# Edits to a minibinder against an ACT domain-containing protein

Target, an ACT domain-containing protein from the Terrabacteria group: MRDSEYLIVHKSILPPYFEQVIAARELINNQKINICDACKMQSISRSTYYKYKDFIFRPTIDSGNKALFAIKTIDEKGILSSILQIIYDNSGNVISINQDAPIDKSAYITMMIDISDLKIDLESLQKLISFCYGVKSIDIMGVE

Starting binder, 66 residues: RPPRPTIAGDPDSPEFRRGLRRMALRIYLELSQSSKRELSAAWRRYKETGDAEALYRKLQELQDRL

The site is a β-sheet face of the target, with hydrophobic Leu68, Met112 and Met141, polar Ser96, Asn98 and Thr110, and acidic Asp139 and Glu144. Two binder helices lie against it. Helix 1 makes contacts from Arg21 to Leu29, and helix 2 from Gln33 to Lys47.

All structures and changes in binding are computed, not measured. Each mutant is made from and compared with the parent sequence, meaning the best design so far. Edited residues always belong to the binder, and the partners they contact belong to the target.

## R22K + K36R

Arg22 in helix 1 packs against the target's Glu144, while Lys36 in helix 2 only grazes Asn98. This pair of edits is predicted to hurt binding severely, and no reliable complex emerges. Both swaps keep their positive charge, so side-chain shape or hydrogen-bonding geometry may matter, though the two effects cannot be separated.

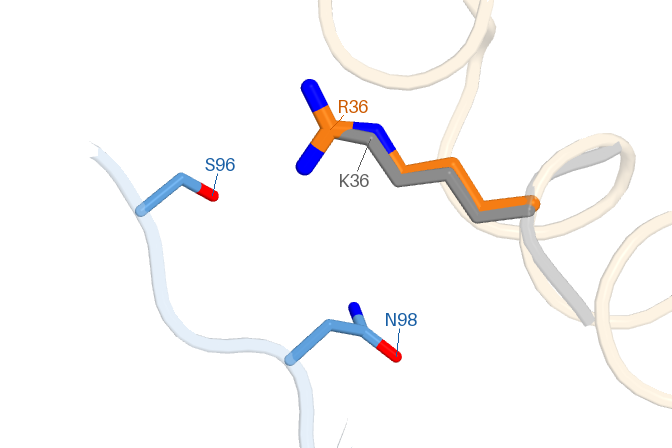
K36R overlaid on the parent pose near Ser96 and Asn98, with the old side chain gray, the new one orange and target residues blue. Each close-up shows one of several predicted models, with close polar atoms joined by dashes; some don't hold up in repeat predictions, and the text doesn't count them.

## R21T + Q33T

Arg21 rests on the target's Met141 and Gly142 and shares a main-chain hydrogen bond with Val143. Gln33 hydrogen-bonds to Asn98. The mutant is classed as strongly affinity-reducing by prediction, and its placement is uncertain. Threonine is short, β-branched and a poor helix former, so it may fail to reach either set of partners.

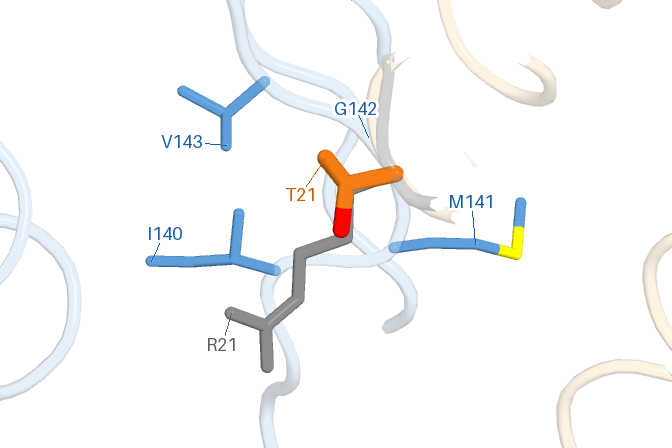
R21T overlaid on the parent pose, beside target residues Ile140 to Val143.

## L25I + R44L

Leu25 lies among the target's Lys66, Ala67, Met112 and Gly142 to Glu144, and Arg44 leans on Tyr108. Should these edits be adopted, the target is expected to be held far more weakly. No dependable pose is found. Isoleucine branches closer to the backbone and may fit poorly in so enclosed a position, although the shorter side chain at 44 could also be responsible.

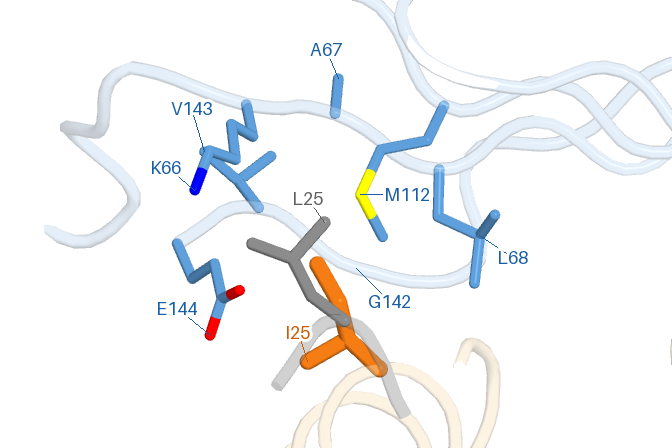
L25I among the target's Lys66 to Leu68, Met112 and Gly142 to Glu144.

## L39Q + K47H

In helix 2, Leu39 covers the target's Met141 and Lys47 forms a salt bridge with Asp139. The predicted outcome for binding is a steep decline, with no settled binding mode. Glutamine puts a polar amide against a hydrophobic methionine, and histidine is mostly uncharged. Either change could contribute.

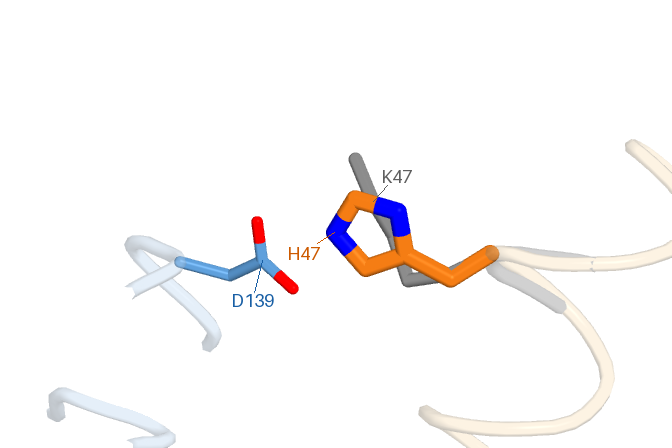
K47H overlaid on the parent pose, next to the target's Asp139.

## R1F + R26K

Arg1, in the N-terminal loop, has no lasting contact with the target, whereas Arg26 forms a salt bridge with Glu144. Introduced into the binder, these edits give a badly compromised predicted affinity and an unresolved pose. Position 26 is the likelier cause, since lysine lacks the flat guanidinium group that pairs well with a carboxylate.

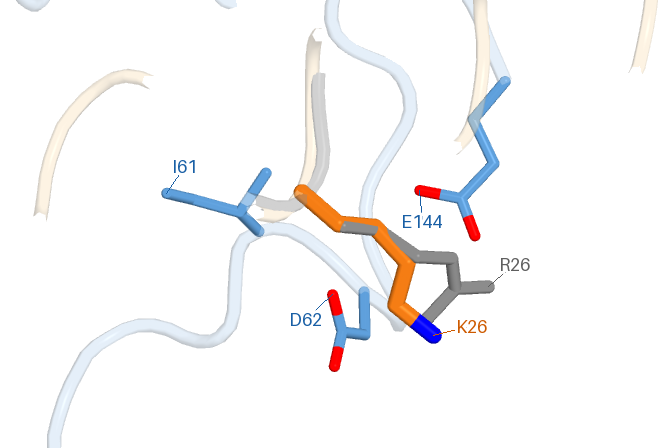
R26K overlaid on the parent pose, with the target's Ile61, Asp62 and Glu144.

## R22M + L29I

Arg22 lies against the target's Glu144, and Leu29 against Ile95 and Met112. The pair is predicted to harm binding greatly, and the binder cannot be placed with confidence. Methionine removes a positive charge beside an acidic residue, while isoleucine reshapes a hydrophobic contact. Both arginine replacements at 22 fare badly, but each comes with another interface edit.

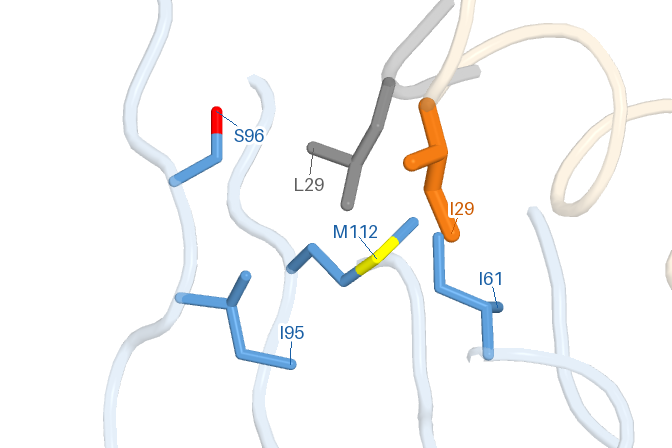
L29I overlaid on the parent pose, near the target's Ile61, Ile95, Ser96 and Met112.

## R1S + K47Y

Arg1 has no regular partner, and Lys47 pairs with the target's Asp139. The computed effect is strongly affinity-reducing, again without a trustworthy complex. Tyrosine cannot keep the salt bridge, and its bulky ring may suit this position poorly. An indirect effect of Ser1 is not excluded.

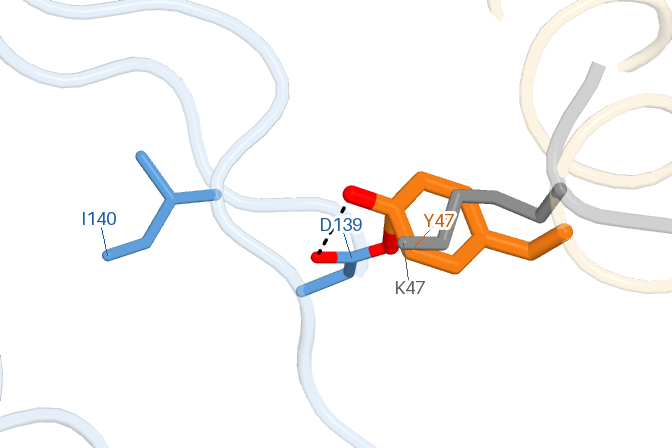
K47Y beside the target's Asp139 and Ile140.

## R21G + Y28R

Arg21 runs along the target's Met141 to Val143, and Tyr28 covers Leu68, Thr110 and Met112. With these edits, the target is predicted to be held much less tightly, and no firm pose remains. Glycine removes a side chain and tends to loosen helices, while arginine brings a charge onto a largely hydrophobic patch. Either could be enough.

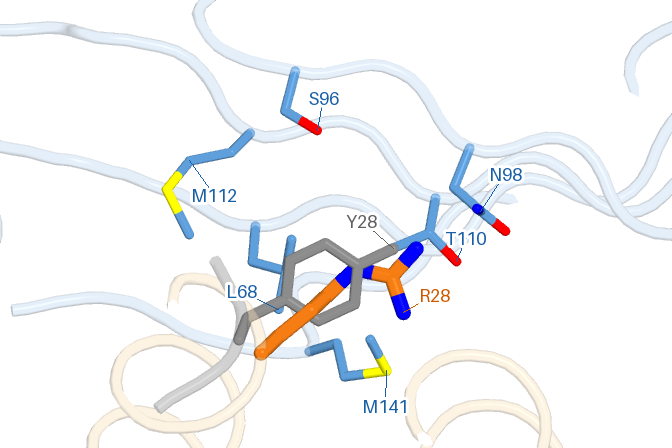
Y28R overlaid on the parent pose, with target residues including Leu68, Thr110, Met112 and Met141.

## R1Y + L29F

Arg1 makes no persistent contact, while Leu29 sits on the target's Ile95 and Met112. The modelled result is a sharp decline in binding, with the complex left undefined. Phenylalanine is also hydrophobic, but its rigid ring may not fit the space that leucine occupies.

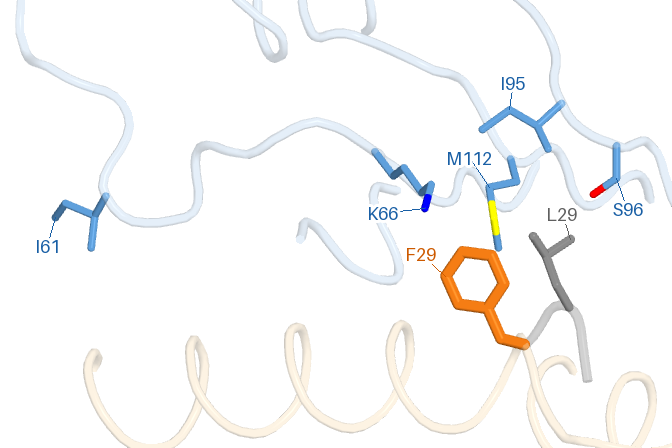
L29F near the target's Ile61, Lys66, Ile95, Ser96 and Met112.

## K36R + R44Y

Lys36 brushes the target's Asn98, and Arg44 rests on Tyr108. Together, these edits give a greatly improved predicted affinity, and the mutant becomes the parent sequence.

Arg36 hydrogen-bonds to Ser96 and Asn98, and Tyr44 packs against Ala70 and Tyr108. The binder shifts, gaining hydrogen bonds from its Tyr28 to Asn98 and from its Trp43 to Asp139, while its Ser40 loses the bond to Thr110. Arginine's several donors plausibly suit the polar patch, and tyrosine offers a broad face for packing. K36R also appears in the much poorer R22K + K36R mutant, so it does not guarantee a gain.

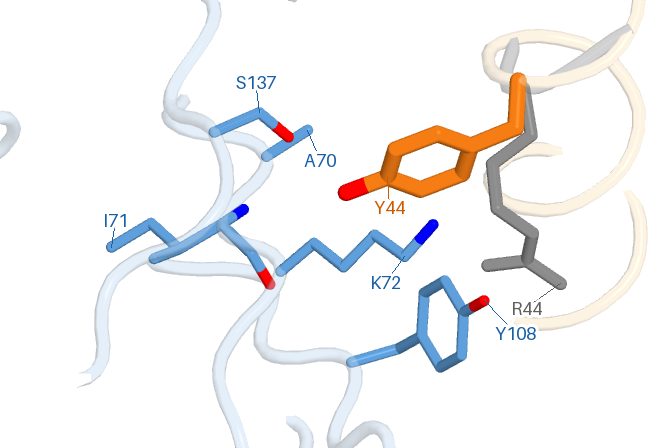
R44Y with the previous binder overlaid on the new pose, near target residues including Ala70, Lys72 and Tyr108.

## L29G + R36L

In the new parent sequence, Leu29 contacts the target's Met112, and Arg36 bonds to Ser96 and Asn98. These edits are predicted to hurt binding substantially.

Gly29 hardly reaches Met112, and Leu36 lies against Asn98 without hydrogen bonding. The pose moves, and the binder's Arg21 loses its main-chain bond to Val143, although its Tyr28 gains a bond to Thr110. Weakening a hydrophobic and a polar anchor together probably explains the loss.

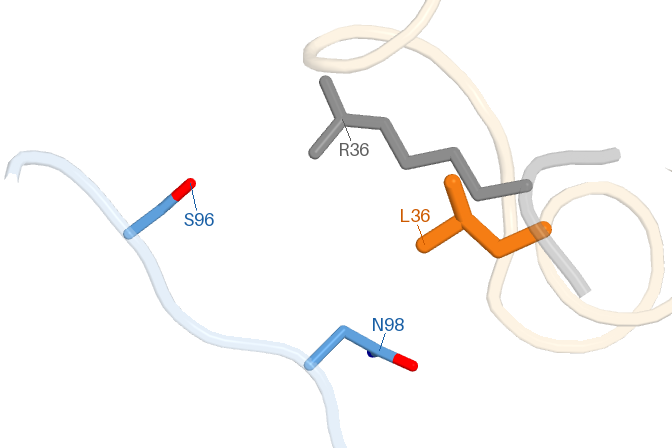
R36L beside the target's Ser96 and Asn98.

## P2Q + L29S

Pro2 has no stable contact with the target, and Leu29 packs against Met112. The prediction marks this mutant as affinity-reducing, though less drastically than the preceding one.

Gln2 likewise finds no partner, and Ser29 only skims Met112. The binder shifts and loses the bonds from its Tyr28 to Asn98 and its Trp43 to Asp139. Serine is probably too small and polar to replace leucine, which fits the result with glycine.

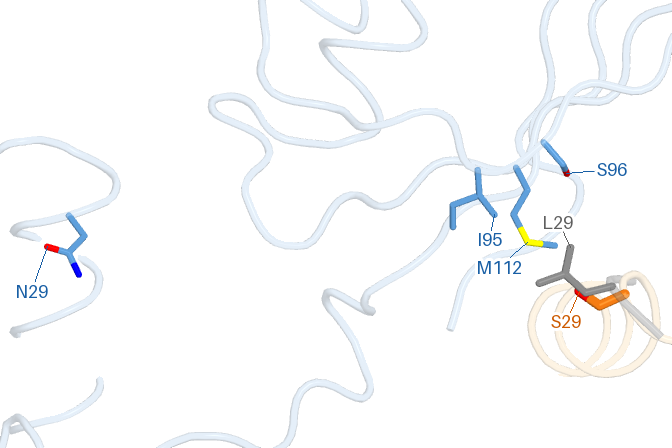
L29S with the target's Asn29, Ile95, Ser96 and Met112.

## R36L + Y44A

Arg36 bonds to the target's Ser96 and Asn98, and Tyr44 covers Ala70 and Tyr108. Should both be replaced in this way, the target is expected to be held far more weakly. No credible pose survives. Leucine cannot make the hydrogen bonds and alanine lacks the ring, so helix 2 presumably loses its grip at both places.

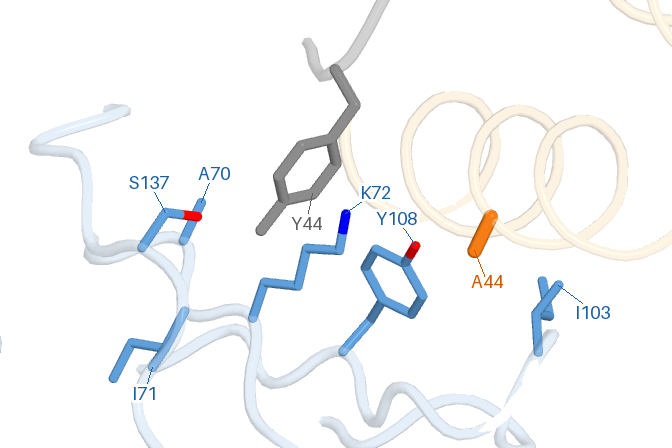
Y44A overlaid on the parent pose, near target residues including Ala70, Ile103 and Tyr108.

## P3L + Y44R

Pro3 has no consistent partner, while Tyr44 contacts the target's Ala70 and Tyr108. The predicted outcome is a large decline, with no well-defined complex. Restoring the original Arg44 suggests that Arg36 needs the ring at 44 in this background, provided the loop edit has little effect of its own.

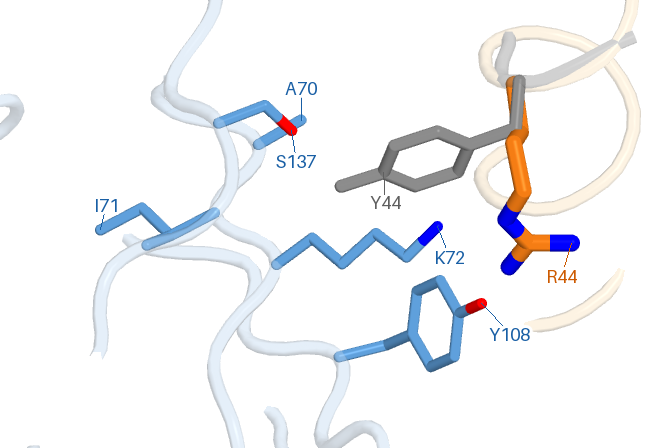
Y44R overlaid on the parent pose, near target residues including Ala70, Lys72 and Tyr108.

## R21H + E30V

Arg21 packs along the target's Met141 to Val143 and keeps its main-chain bond to Val143. Glu30 makes no lasting contact. The edits give a severely compromised computed affinity and no reliable placement. Like threonine and glycine, histidine may lack the reach needed at 21, though valine could also destabilize helix 1.

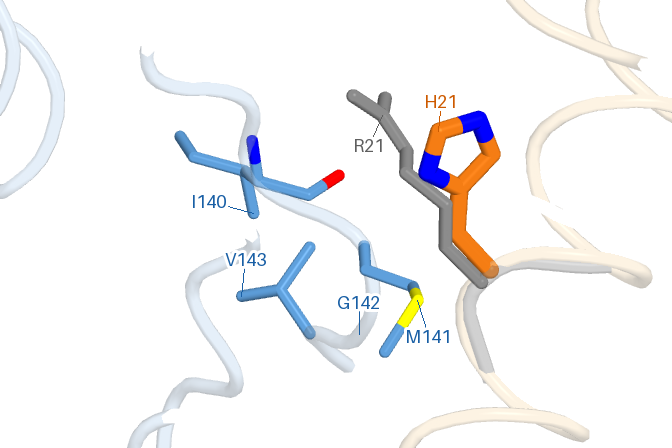
R21H overlaid on the parent pose, beside target residues Ile140 to Val143.

## A24I + K47L

Ala24 in helix 1 lightly touches the target's Leu68 and Met141, and Lys47 forms its salt bridge with Asp139. This pair is predicted to help binding, and the mutant becomes the parent sequence.

Ile24 packs against Met141, while Leu47 keeps only a faint contact with Asp139. The pose shifts, bringing the binder's Leu25 onto Ser63 and breaking the bond from its Trp43 to Asp139. Fuller coverage of Met141 is a plausible source of the gain, though neither edit is tested alone. The salt bridge is dispensable here, so its loss may not explain the earlier histidine and tyrosine results.

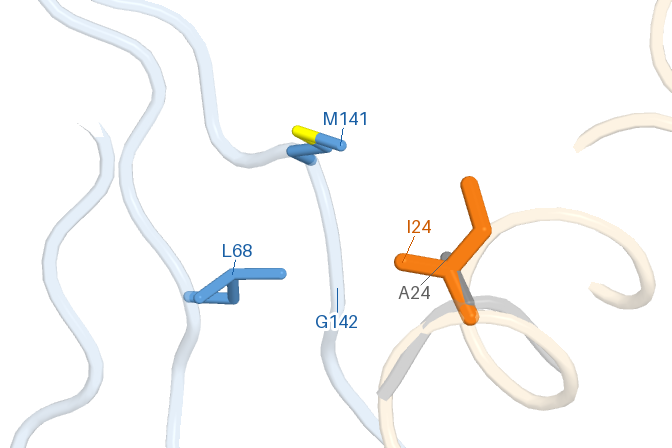
A24I near the target's Leu68, Met141 and Gly142.

## R26L + Y44R

Arg26 pairs with the target's Glu144, and Tyr44 now rests on Tyr108. The mutant is predicted to be strongly affinity-reducing.

Leu26 has no steady partner. Arg44 stays on Tyr108 and forms a salt bridge with Asp100, and the binder's Ser40 regains its bond to Thr110. In helix 1, however, Arg22 loses its main-chain bond to Val143 and its contact with Glu144, and Leu25 leaves Ser63. These losses suggest that Arg26 helps hold the helix against this end of the target.

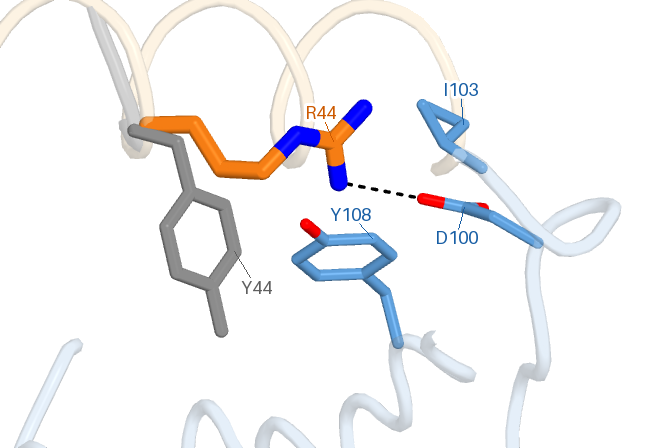
Y44R with the parent binder overlaid on the new pose, near the target's Asp100, Ile103 and Tyr108.

## Y28W + Y44R

Tyr28 covers the target's Leu68, Thr110 and Met112 and hydrogen-bonds to Asn98, while Tyr44 lies on Tyr108. With these edits, the target is predicted to be held about equally tightly, and the parent sequence is retained.

Trp28 keeps that packing and extends it to Asn98 and Met141, without the hydrogen bond. Arg44 again pairs with Asp100 and contacts Tyr108. The binder's Leu25 loses Met112, its Arg36 the bond to Ser96, and its Arg37 a contact with Asp100. Gains and losses may cancel. Arg44 is thus tolerated in this setting, which points toward R26L as the main liability in the preceding mutant.

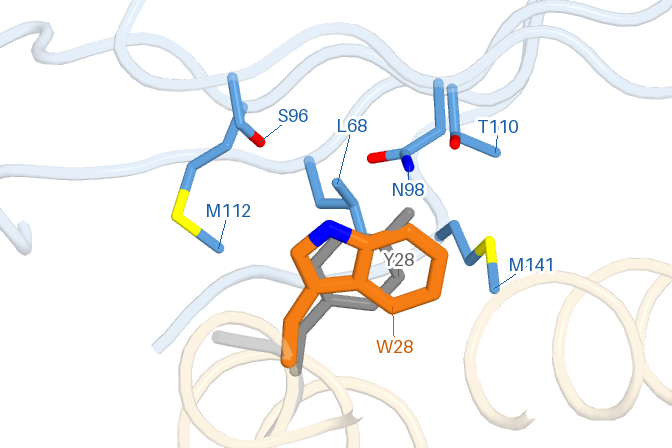
Y28W among the target's Leu68, Ser96, Asn98, Thr110, Met112 and Met141.

## The resulting design

The best design carries A24I + K36R + R44Y + K47L. Its interface is confidently modelled, and its predicted binding is far better than that of the starting binder.

Final sequence: RPPRPTIAGDPDSPEFRRGLRRMILRIYLELSQSSRRELSAAWYRYLETGDAEALYRKLQELQDRL

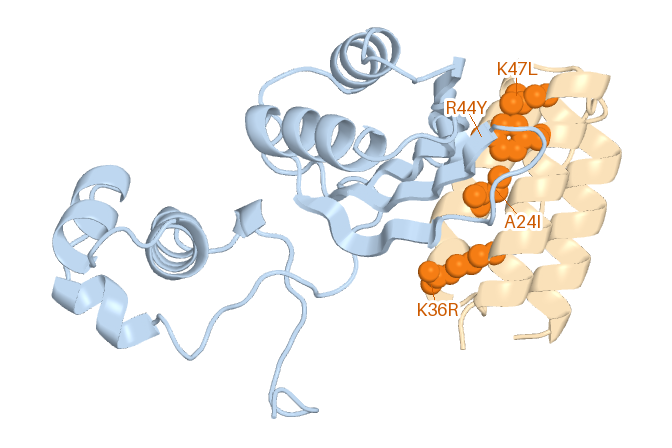
The final complex, with the target pale blue, the binder pale orange and side chains that differ from the start as orange spheres.

## What the target favors

Because every mutant carries two edits, preferences at single positions are inferences. The predictions favor hydrophobic coverage of the sheet. The binder's Leu25 and Leu29 meet the target's Met112, an aromatic ring at 28 covers Leu68, Thr110 and Met112, and Ile24, Leu39 and Trp43 gather on Met141.

Around this core, they favor long polar side chains. The binder's Arg21 and Arg22 make main-chain bonds to the target's Val143, Arg26 pairs with Glu144, Gln33 bonds to Asn98, and Arg36 reaches both Ser96 and Asn98. Position 44 needs a large side chain on the target's Tyr108, with tyrosine the best supported and arginine dependent on context. Position 47 need not be charged.

The predictions argue against shortening the arginines at 21, 22, 26 and 36, placing polar or charged groups where 28 and 39 cover hydrophobic surface, and shrinking or reshaping the leucines at 25 and 29. Even swaps as conservative as leucine to isoleucine or arginine to lysine appear in mutants with large predicted losses.